# Side-chain replacements in a nanobody against the ATP synthase epsilon chain

The target was the ATP synthase epsilon chain from Bacteria candidate phyla.

Target sequence: MSHAKGQRFRFMGKLHFQLVTPEKMVLDEDLDSLSCPTSLGQITILPGHVPLVANLVPGELIARSGKDERNLSVSGGFVEIRPNDQIVVLADEAEHYYEIDIQKAEEAKKRAQKAMDEAKMYSEEYAAAAAALEKSLIRLNIARKHAHRKSPITGEGVLSE

Starting nanobody, numbered sequentially rather than by an antibody scheme: EVQLVESGGGLVQPGGSLTLSCAASGFTVGDYAMAWYRQAPGKKRELVAGIGEDGFPFYMDSVKGRFTISRDNAKNSVYLQMNSLRAEDTAVYYCARIPFSRVSGPGAQISWGQGTLVTVSS

Co-folded model of the target and the binder:
């Protein structure tokens, strides 16, 4: 159930948001705003937005409600803005910032860089390695940017390497 | 009972075409966003294309211009026309029904078909 805060709650609408991966529904919450990395650019969706469909590109998805902010790495997919402020994001992969294992992401970055360096320029191997490198850099950026925050699961900061 | 049955997969040469079909029962396809996913051996299942309940299609960049998703509400079916197929399109293709927001239990998950194999090989 969504709630508006303070004396402003009676005129504010909410976005009814789902984030779904093939494995699970990652989020099902009411939000004040959603910021998505799309092929049209990073867009911010507020209640009352017109219906829209866009490709989701690798980047940071930001879901805000009141003072709460959820920051996730997403790898690709779609965002659909439906009538009545319903939003569905279908992501191939999605991780909360605190779920990103920085050590493993660093190892993935190094492997991707090595593969890219060894591949022929403009080959499919080069393109795959470049995409993997981009994904690793995005995941690391998100984890490090939010490292001062405690994990909701462990209570520890993300920087514990 | 919600069921999704894919058909139309097979072996095809690079540059060839296939049409996949997804016959749905237990619900009306026009009431849901529907999608095609694929899973190559040893890889995670990935989104390919989708169609919103309003009928608006969307495609991953890797398939734009080559694949076309469509829906036939009278036959309660969704289709994926695949053209200019490449070796990297080889995968099991799954039809999927996307859940409504705020649904719990079985309806809170994607509903999957059993899949149809597409092999692109010389």
């Amino acid at each position: 159930m969504s709630h508006a805060k303070g004396q402003r709650f009676r005129f504010m609408g909410k976005l009814h948001f789902q984030l779904v991966t093939p494995e699970k529904m990652v989020l099902d919450e009411d939000l004040d705003s959603l910021s998505c990395p799309t092929s049209l650019g990073q867009i911010t969706i507020l209640p009352g937005h017109v219906p829209l469909v866009a490709n989701l590109v690798p980047g940071e998805l930001i879901a805000r409600s009141g003072k709460d902010e959820r920051n996730l790495s997403v790898s690709g997919g779609f965002v659909e803005i439906r009538p009545n402020d319903q939003i569905v994001v279908l992501a191939d992969e999605a991780e909360h910032y605190y779920e990103i294992d920085i050590q493993k992401a660093e190892e993935a970055k190094k492997r991707a860089q090595k593969a890219m360096d060894e591949a022929k320029m403009y080959s499919e191997e080069y393109a795959a390695a470049a995409a993997a490198l981009e994904k690793s850099l995005i995941r690391l950026n998100i984890a490090r940017k939010h490292a001062h925050r405690k994990s909701p699961i462990t209570g520890e900061g993300v920087l514990s390497e | 009972e919600v069921q999704l049955v894919e058909s139309g997969g097979g072996l095809v040469q690079p540059g060839g075409s296939l049409t996949l079909s997804c016959a749905a029962s237990g619900f009306t396809v026009g009431d849901y966003a529907m999608a095609w996913y694929r899973q190559a051996p040893g890889k995670k299942r990935e989104l390919v294309a989708g169609i919103g309940e309003d009928g608006f299609p969307f495609y991953m960049d890797s398939v734009k211009g080559r694949f076309t998703i469509s829906r036939d509400n009278a036959k309660n079916s969704v289709y994926l026309q695949m053209n200019s197929l490449r070796a990297e399109d080889t995968a099991v293709y799954y039809c999927a029904r996307i859940p409504f927001s705020r649904v719990s239990g079985p309806g809170a998950q994607i509903s999957w078909g059993q899949g149809t194999l597409v092999t692109v090989s010389s």

Every complex here was modelled and every binding outcome predicted, with nothing measured.

## Q109L

We began in the binder's CDR3 loop with Q109L, and the predicted effect was negative. Glutamine had only grazed the target's M25. Leucine might seem a natural partner for methionine, yet the variant could not be placed on the target with confidence. So faint an original contact did not explain the loss, and the starting sequence remained the working design.

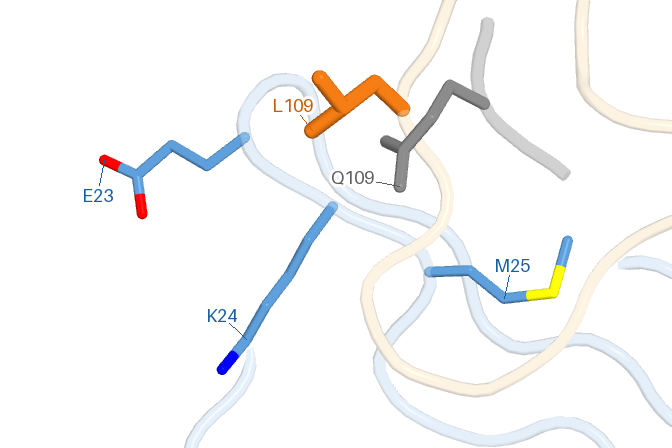
Q109L is shown near target E23, K24 and M25, with the old side chain in gray, the new one in orange and target residues in blue. Only one of the repeated predictions is pictured each time, with dashes for its possible hydrogen bonds; the text goes by what most predictions agree on, which may be fewer bonds.

## S101R

S101R, also in CDR3, scored about level with the working design. Serine had rested against the target's Q18 and made a backbone hydrogen bond to it. Arginine kept both interactions, reached target H16 and formed salt bridges with D28 and D30. Perhaps the cost of ordering and desolvating a long, charged side chain cancelled their benefit. Serine stayed.

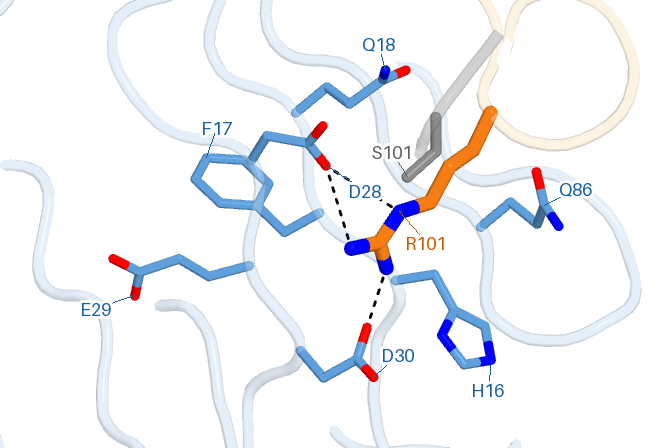
S101R is shown among target H16, Q18, D28 and D30.

## V103P+A108P

The paired CDR3 replacements V103P+A108P were disfavored by the calculation. Binder V103 had lightly touched target D28, and A108 had brushed target M25. With both prolines present, no reliable binding arrangement emerged. Proline restricts the backbone and removes its amide hydrogen, so the loop may have changed shape, though neither replacement could be singled out.

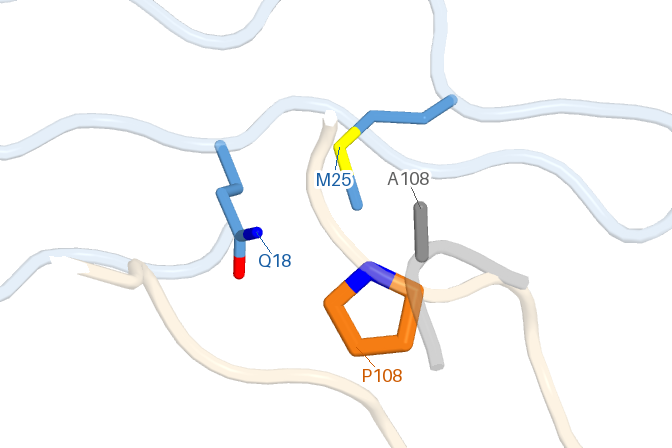
A108P is shown beside target Q18 and M25.

## F58G

In CDR2, F58G brought a large predicted loss. The phenylalanine ring had lain against the target's V53 and F78, covering a hydrophobic patch. Glycine left no side chain to do that job, and the binder's placement became uncertain. The likely cause was lost packing, possibly compounded by a looser backbone.

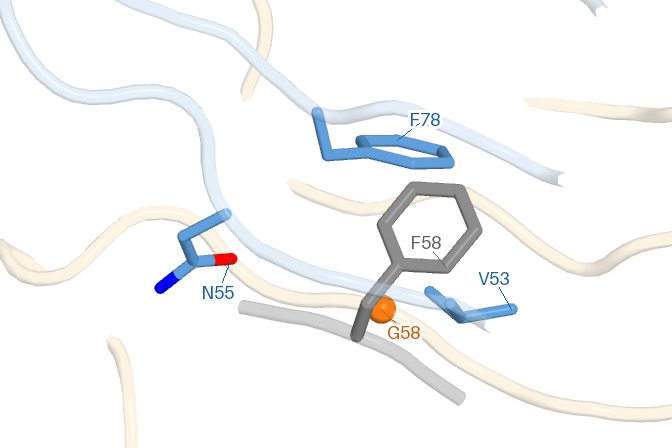
F58G is shown with target V53, N55 and F78.

## Q109Y

Back in CDR3, Q109Y scored below the working design. The marginal contact between glutamine and target M25 gave way to a complex that could not be modelled with confidence. Both an aliphatic and an aromatic replacement had now fared worse here, suggesting that glutamine served the loop in a way its target contacts did not reveal.

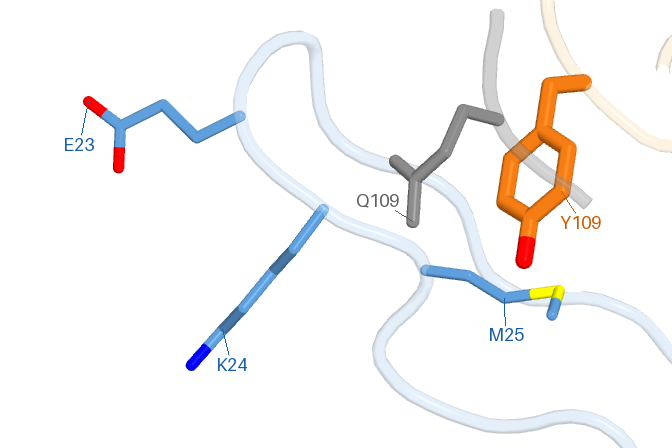
Q109Y is shown near target E23, K24 and M25.

## S101V

The CDR3 replacement S101V was expected to reduce affinity. Serine had offered packing and a backbone hydrogen bond to target Q18, whereas the valine variant had no dependable position on the target. Since arginine had been tolerated, size alone was an unlikely cause. Valine branches right next to the backbone, and that shape may have suited the loop poorly.

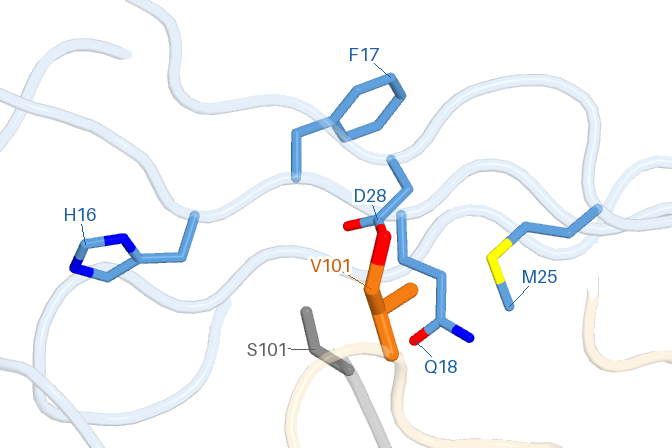
S101V is shown with target H16, Q18, M25 and D28.

## D54S

For D54S in CDR2, the predicted effect was positive. Aspartate had held a negative charge close to the target's E80, also negative. Neutral serine only skimmed E80, so relief of repulsion was the simplest reading.

Elsewhere, binder P99 gained packing against target V20, while framework residues K44 and R45 lost theirs against target E93 and P22, respectively. D54S entered the working design.

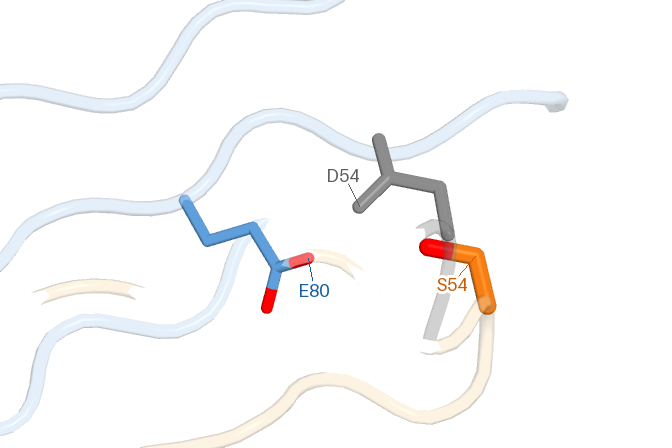
D54S is shown next to target E80.

## G52A

The calculation favored G52A, a nearby CDR2 replacement. Glycine and alanine each made only glancing contact with target E80, so the contacts offered no clear explanation. The added methyl group may have filled a little space or steadied the loop. We carried G52A forward alongside D54S.

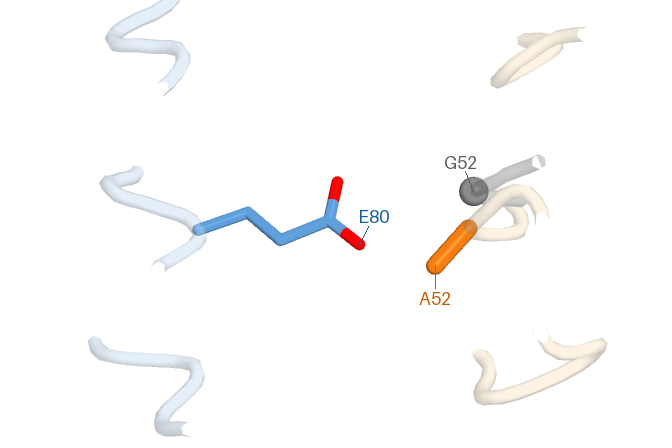
G52A is shown beside target E80.

## Y32A

In CDR1, Y32A left the prediction essentially unchanged. Neither tyrosine nor alanine made a lasting contact with the target, which fitted the idea that this ring contributed little to the interface. The working design kept its tyrosine.

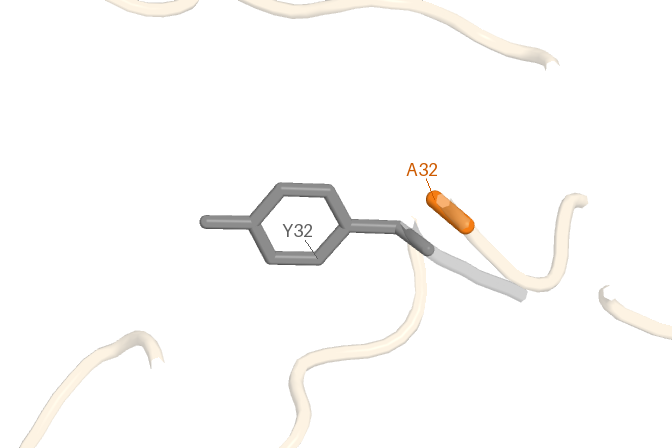
Y32A is shown with no target residue close enough to draw.

## Y32H+I98M

Y32H+I98M, which changed CDR1 and CDR3 together, scored far below the working design. Binder Y32 had no consistent partner on the target, while I98 had packed against target L90. The variant yielded no trustworthy complex. Given the tolerance for Y32A, suspicion fell on exchanging a compact isoleucine for a flexible methionine, but this trial could not separate the two replacements.

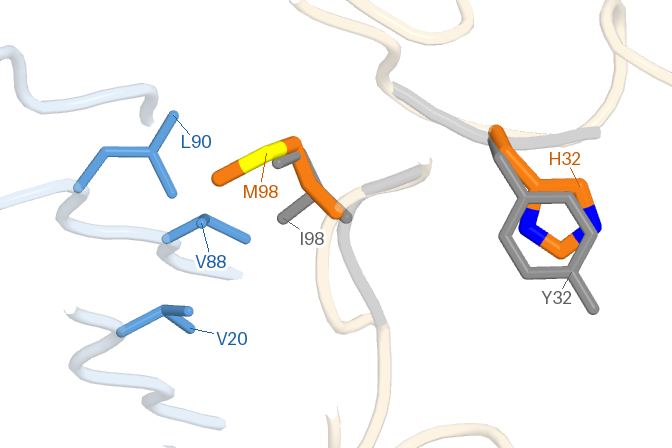
Y32H+I98M is shown laid onto the earlier design's pose, with target V20, V88 and L90.

## I98L

The single CDR3 replacement I98L produced a large predicted loss. Leucine sat against target L90 just as isoleucine had, so the contacts did not account for it. These side chains have the same atoms and differ in where they branch. The inference was that position 98 depended on an exact shape, and that hydrophobicity alone was not enough.

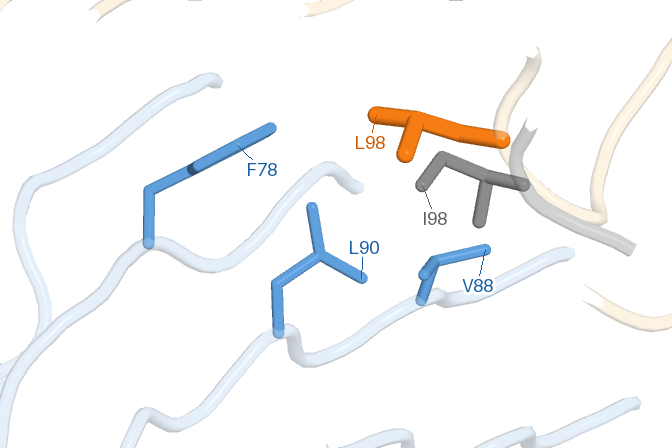
I98L is shown with target F78, V88 and L90.

## Y59N

With Y59N in CDR2, the predicted effect was neutral. In this comparison, both tyrosine and asparagine were at the fringe of target N55. Binder A52 picked up packing against target E80, while S101 lost its packing against target Q18. The ring at position 59 seemed dispensable, but removing it offered no advantage, and Y59 stayed.

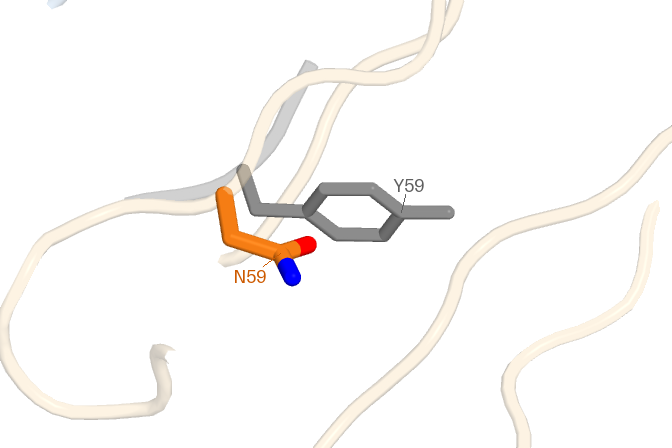
Y59N is shown without target residues, as none lay near enough to draw.

## F56N

Another CDR2 replacement, F56N, was disfavored by the calculation. Phenylalanine had leaned on target V53, whereas the smaller, polar asparagine found no steady partner. Binder S101 also lost its packing against target Q18. The result suggested that V53 was better matched by a nonpolar side chain able to reach it.

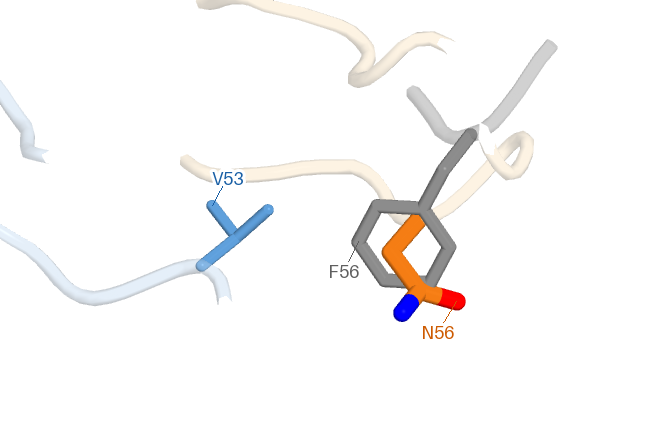
F56N is shown beside target V53.

## S101I

In CDR3, S101I had a negative predicted effect. The backbone hydrogen bond to target Q18 survived, but serine's packing against that residue was gone. Isoleucine shares valine's branch next to the backbone, so this trial strengthened the inference that such branching was unwelcome here.

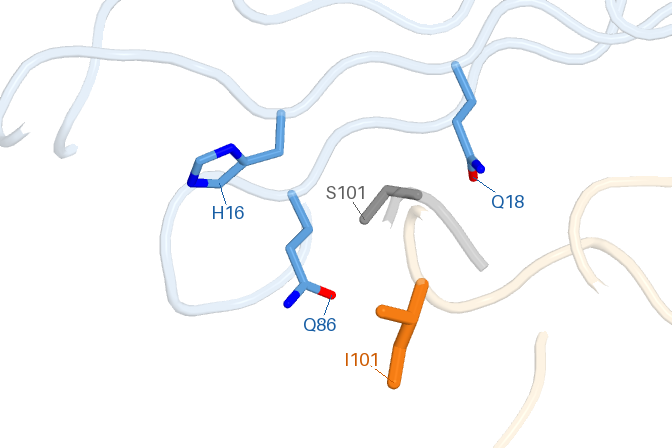
S101I is shown with target H16, Q18 and Q86.

## S101G

At the same position, S101G was expected to enhance affinity. Glycine, like isoleucine, kept the backbone hydrogen bond to target Q18 and gave up the packing, so contacts alone could not explain their opposite outcomes. Glycine's conformational freedom may have let the loop make that bond with less strain. S101G joined G52A and D54S in the working design.

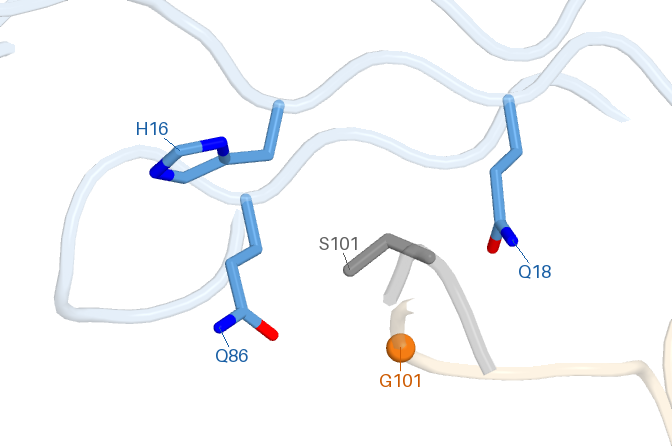
S101G is shown with target H16, Q18 and Q86.

## G101L+A108K

The CDR3 pair G101L+A108K was strongly disfavored by the calculation. With leucine at 101, the backbone hydrogen bond to target Q18 disappeared, leaving faint contacts with Q18 and Q86. Lysine at 108 packed against target M25, which alanine had hardly reached, but binder P99 lost its packing on target V20. The loop seemed to have shifted unfavorably, although either replacement could have contributed.

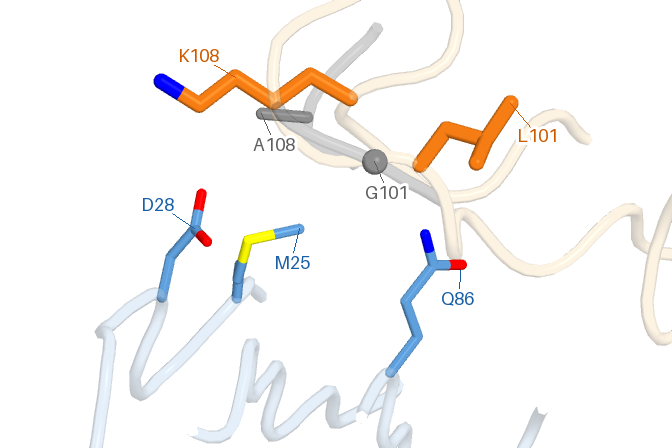
G101L+A108K is shown near target M25, D28 and Q86.

## I98W

Also in CDR3, I98W was expected to reduce affinity sharply. Tryptophan retained the contact with target L90 and added one with V88, but the binder's framework residue M60 came away from target G77. The bulky ring may have disturbed the fit across the interface. As with leucine, staying in touch with L90 did not make up for losing isoleucine.

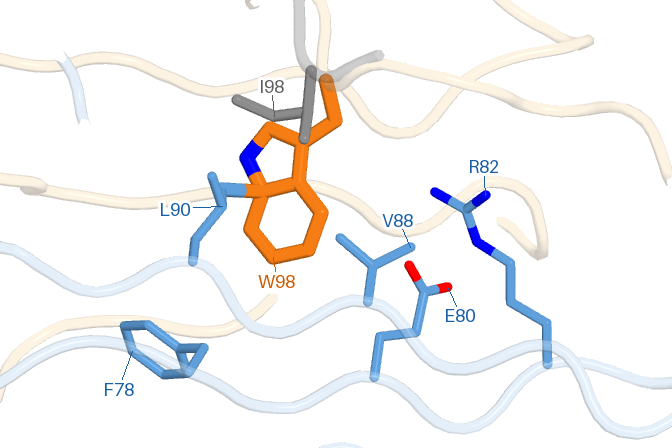
I98W is shown among target F78, E80, R82, V88 and L90.

## E53Y+F56I

In CDR2, E53Y+F56I gave a predicted gain. Binder E53 had formed a salt bridge with target R82, but had also put its negative charge near target E80. Tyrosine kept the backbone hydrogen bond to E80, removed that charge and packed against R82. Isoleucine at 56 preserved the nonpolar contact with target V53.

Binder S54 also gained backbone and side-chain hydrogen bonding to E80. A better fit around that glutamate was a plausible explanation, though neither replacement was tested alone. Both were carried forward.

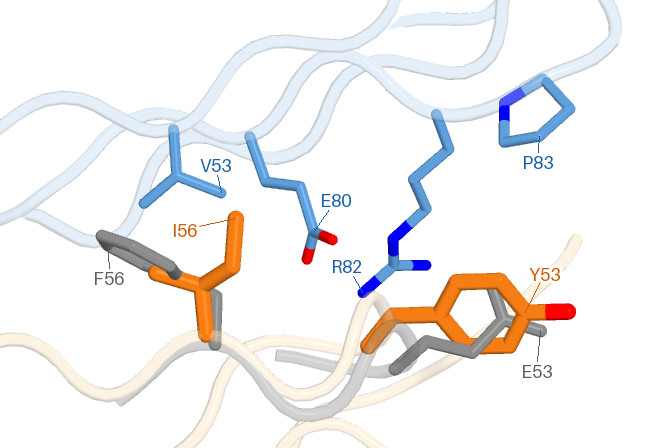
E53Y+F56I is shown with target V53, E80, R82 and P83.

## The final design

The best design of the series carried G52A+E53Y+D54S+F56I+S101G. It scored far above the starting nanobody, and its interface was predicted with confidence.

Final sequence: EVQLVESGGGLVQPGGSLTLSCAASGFTVGDYAMAWYRQAPGKKRELVAGIAYSGIPFYMDSVKGRFTISRDNAKNSVYLQMNSLRAEDTAVYYCARIPFGRVSGPGAQISWGQGTLVTVSS

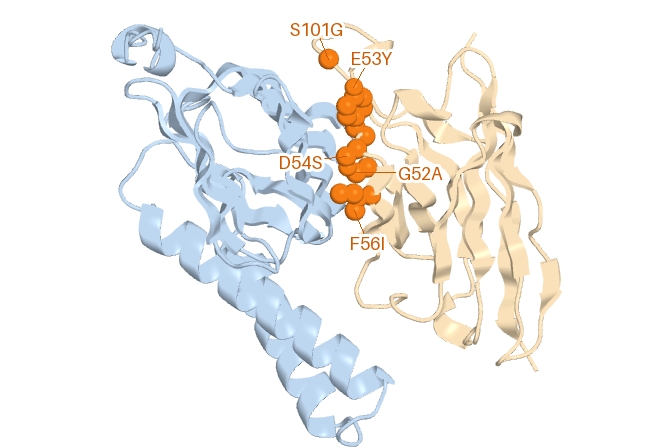
The whole final complex is shown with the target in pale blue, the binder in pale orange and the side chains that differ from the start as orange spheres.

## What the predictions favored

Across the target's hydrophobic surface, the predictions favored well-fitted nonpolar side chains: isoleucine at binder position 98 against L90, phenylalanine at 58 against F78, and isoleucine or phenylalanine at 56 against V53. Other packing came from positions that were never varied. In the framework, Y37 and W112 met target P22, L47 met G77 and L90, and M60 met G77. In CDR3, P99 and I110 covered target V20, and F100 lay against target R82.

Around target E80, the calculation preferred uncharged CDR2 residues, with alanine at 52, a hydrogen-bonding serine at 54 and, in company with I56, tyrosine at 53 beside target R82. Along target Q18 it preferred glycine at binder position 101, bonded through the backbone, while the neighboring R102 supplied a salt bridge to target D30.

The predictions argued against negative charge near target E80, against stripping the nonpolar side chains from binder positions 56 and 58, and against reshaping I98. They also disfavored valine or isoleucine at 101, leucine or tyrosine at 109, and the paired prolines at 103 and 108. Extra contacts alone did not ensure a predicted gain. What the calculation favored was close hydrophobic fit, no repulsion at E80 and a CDR3 backbone able to meet Q18.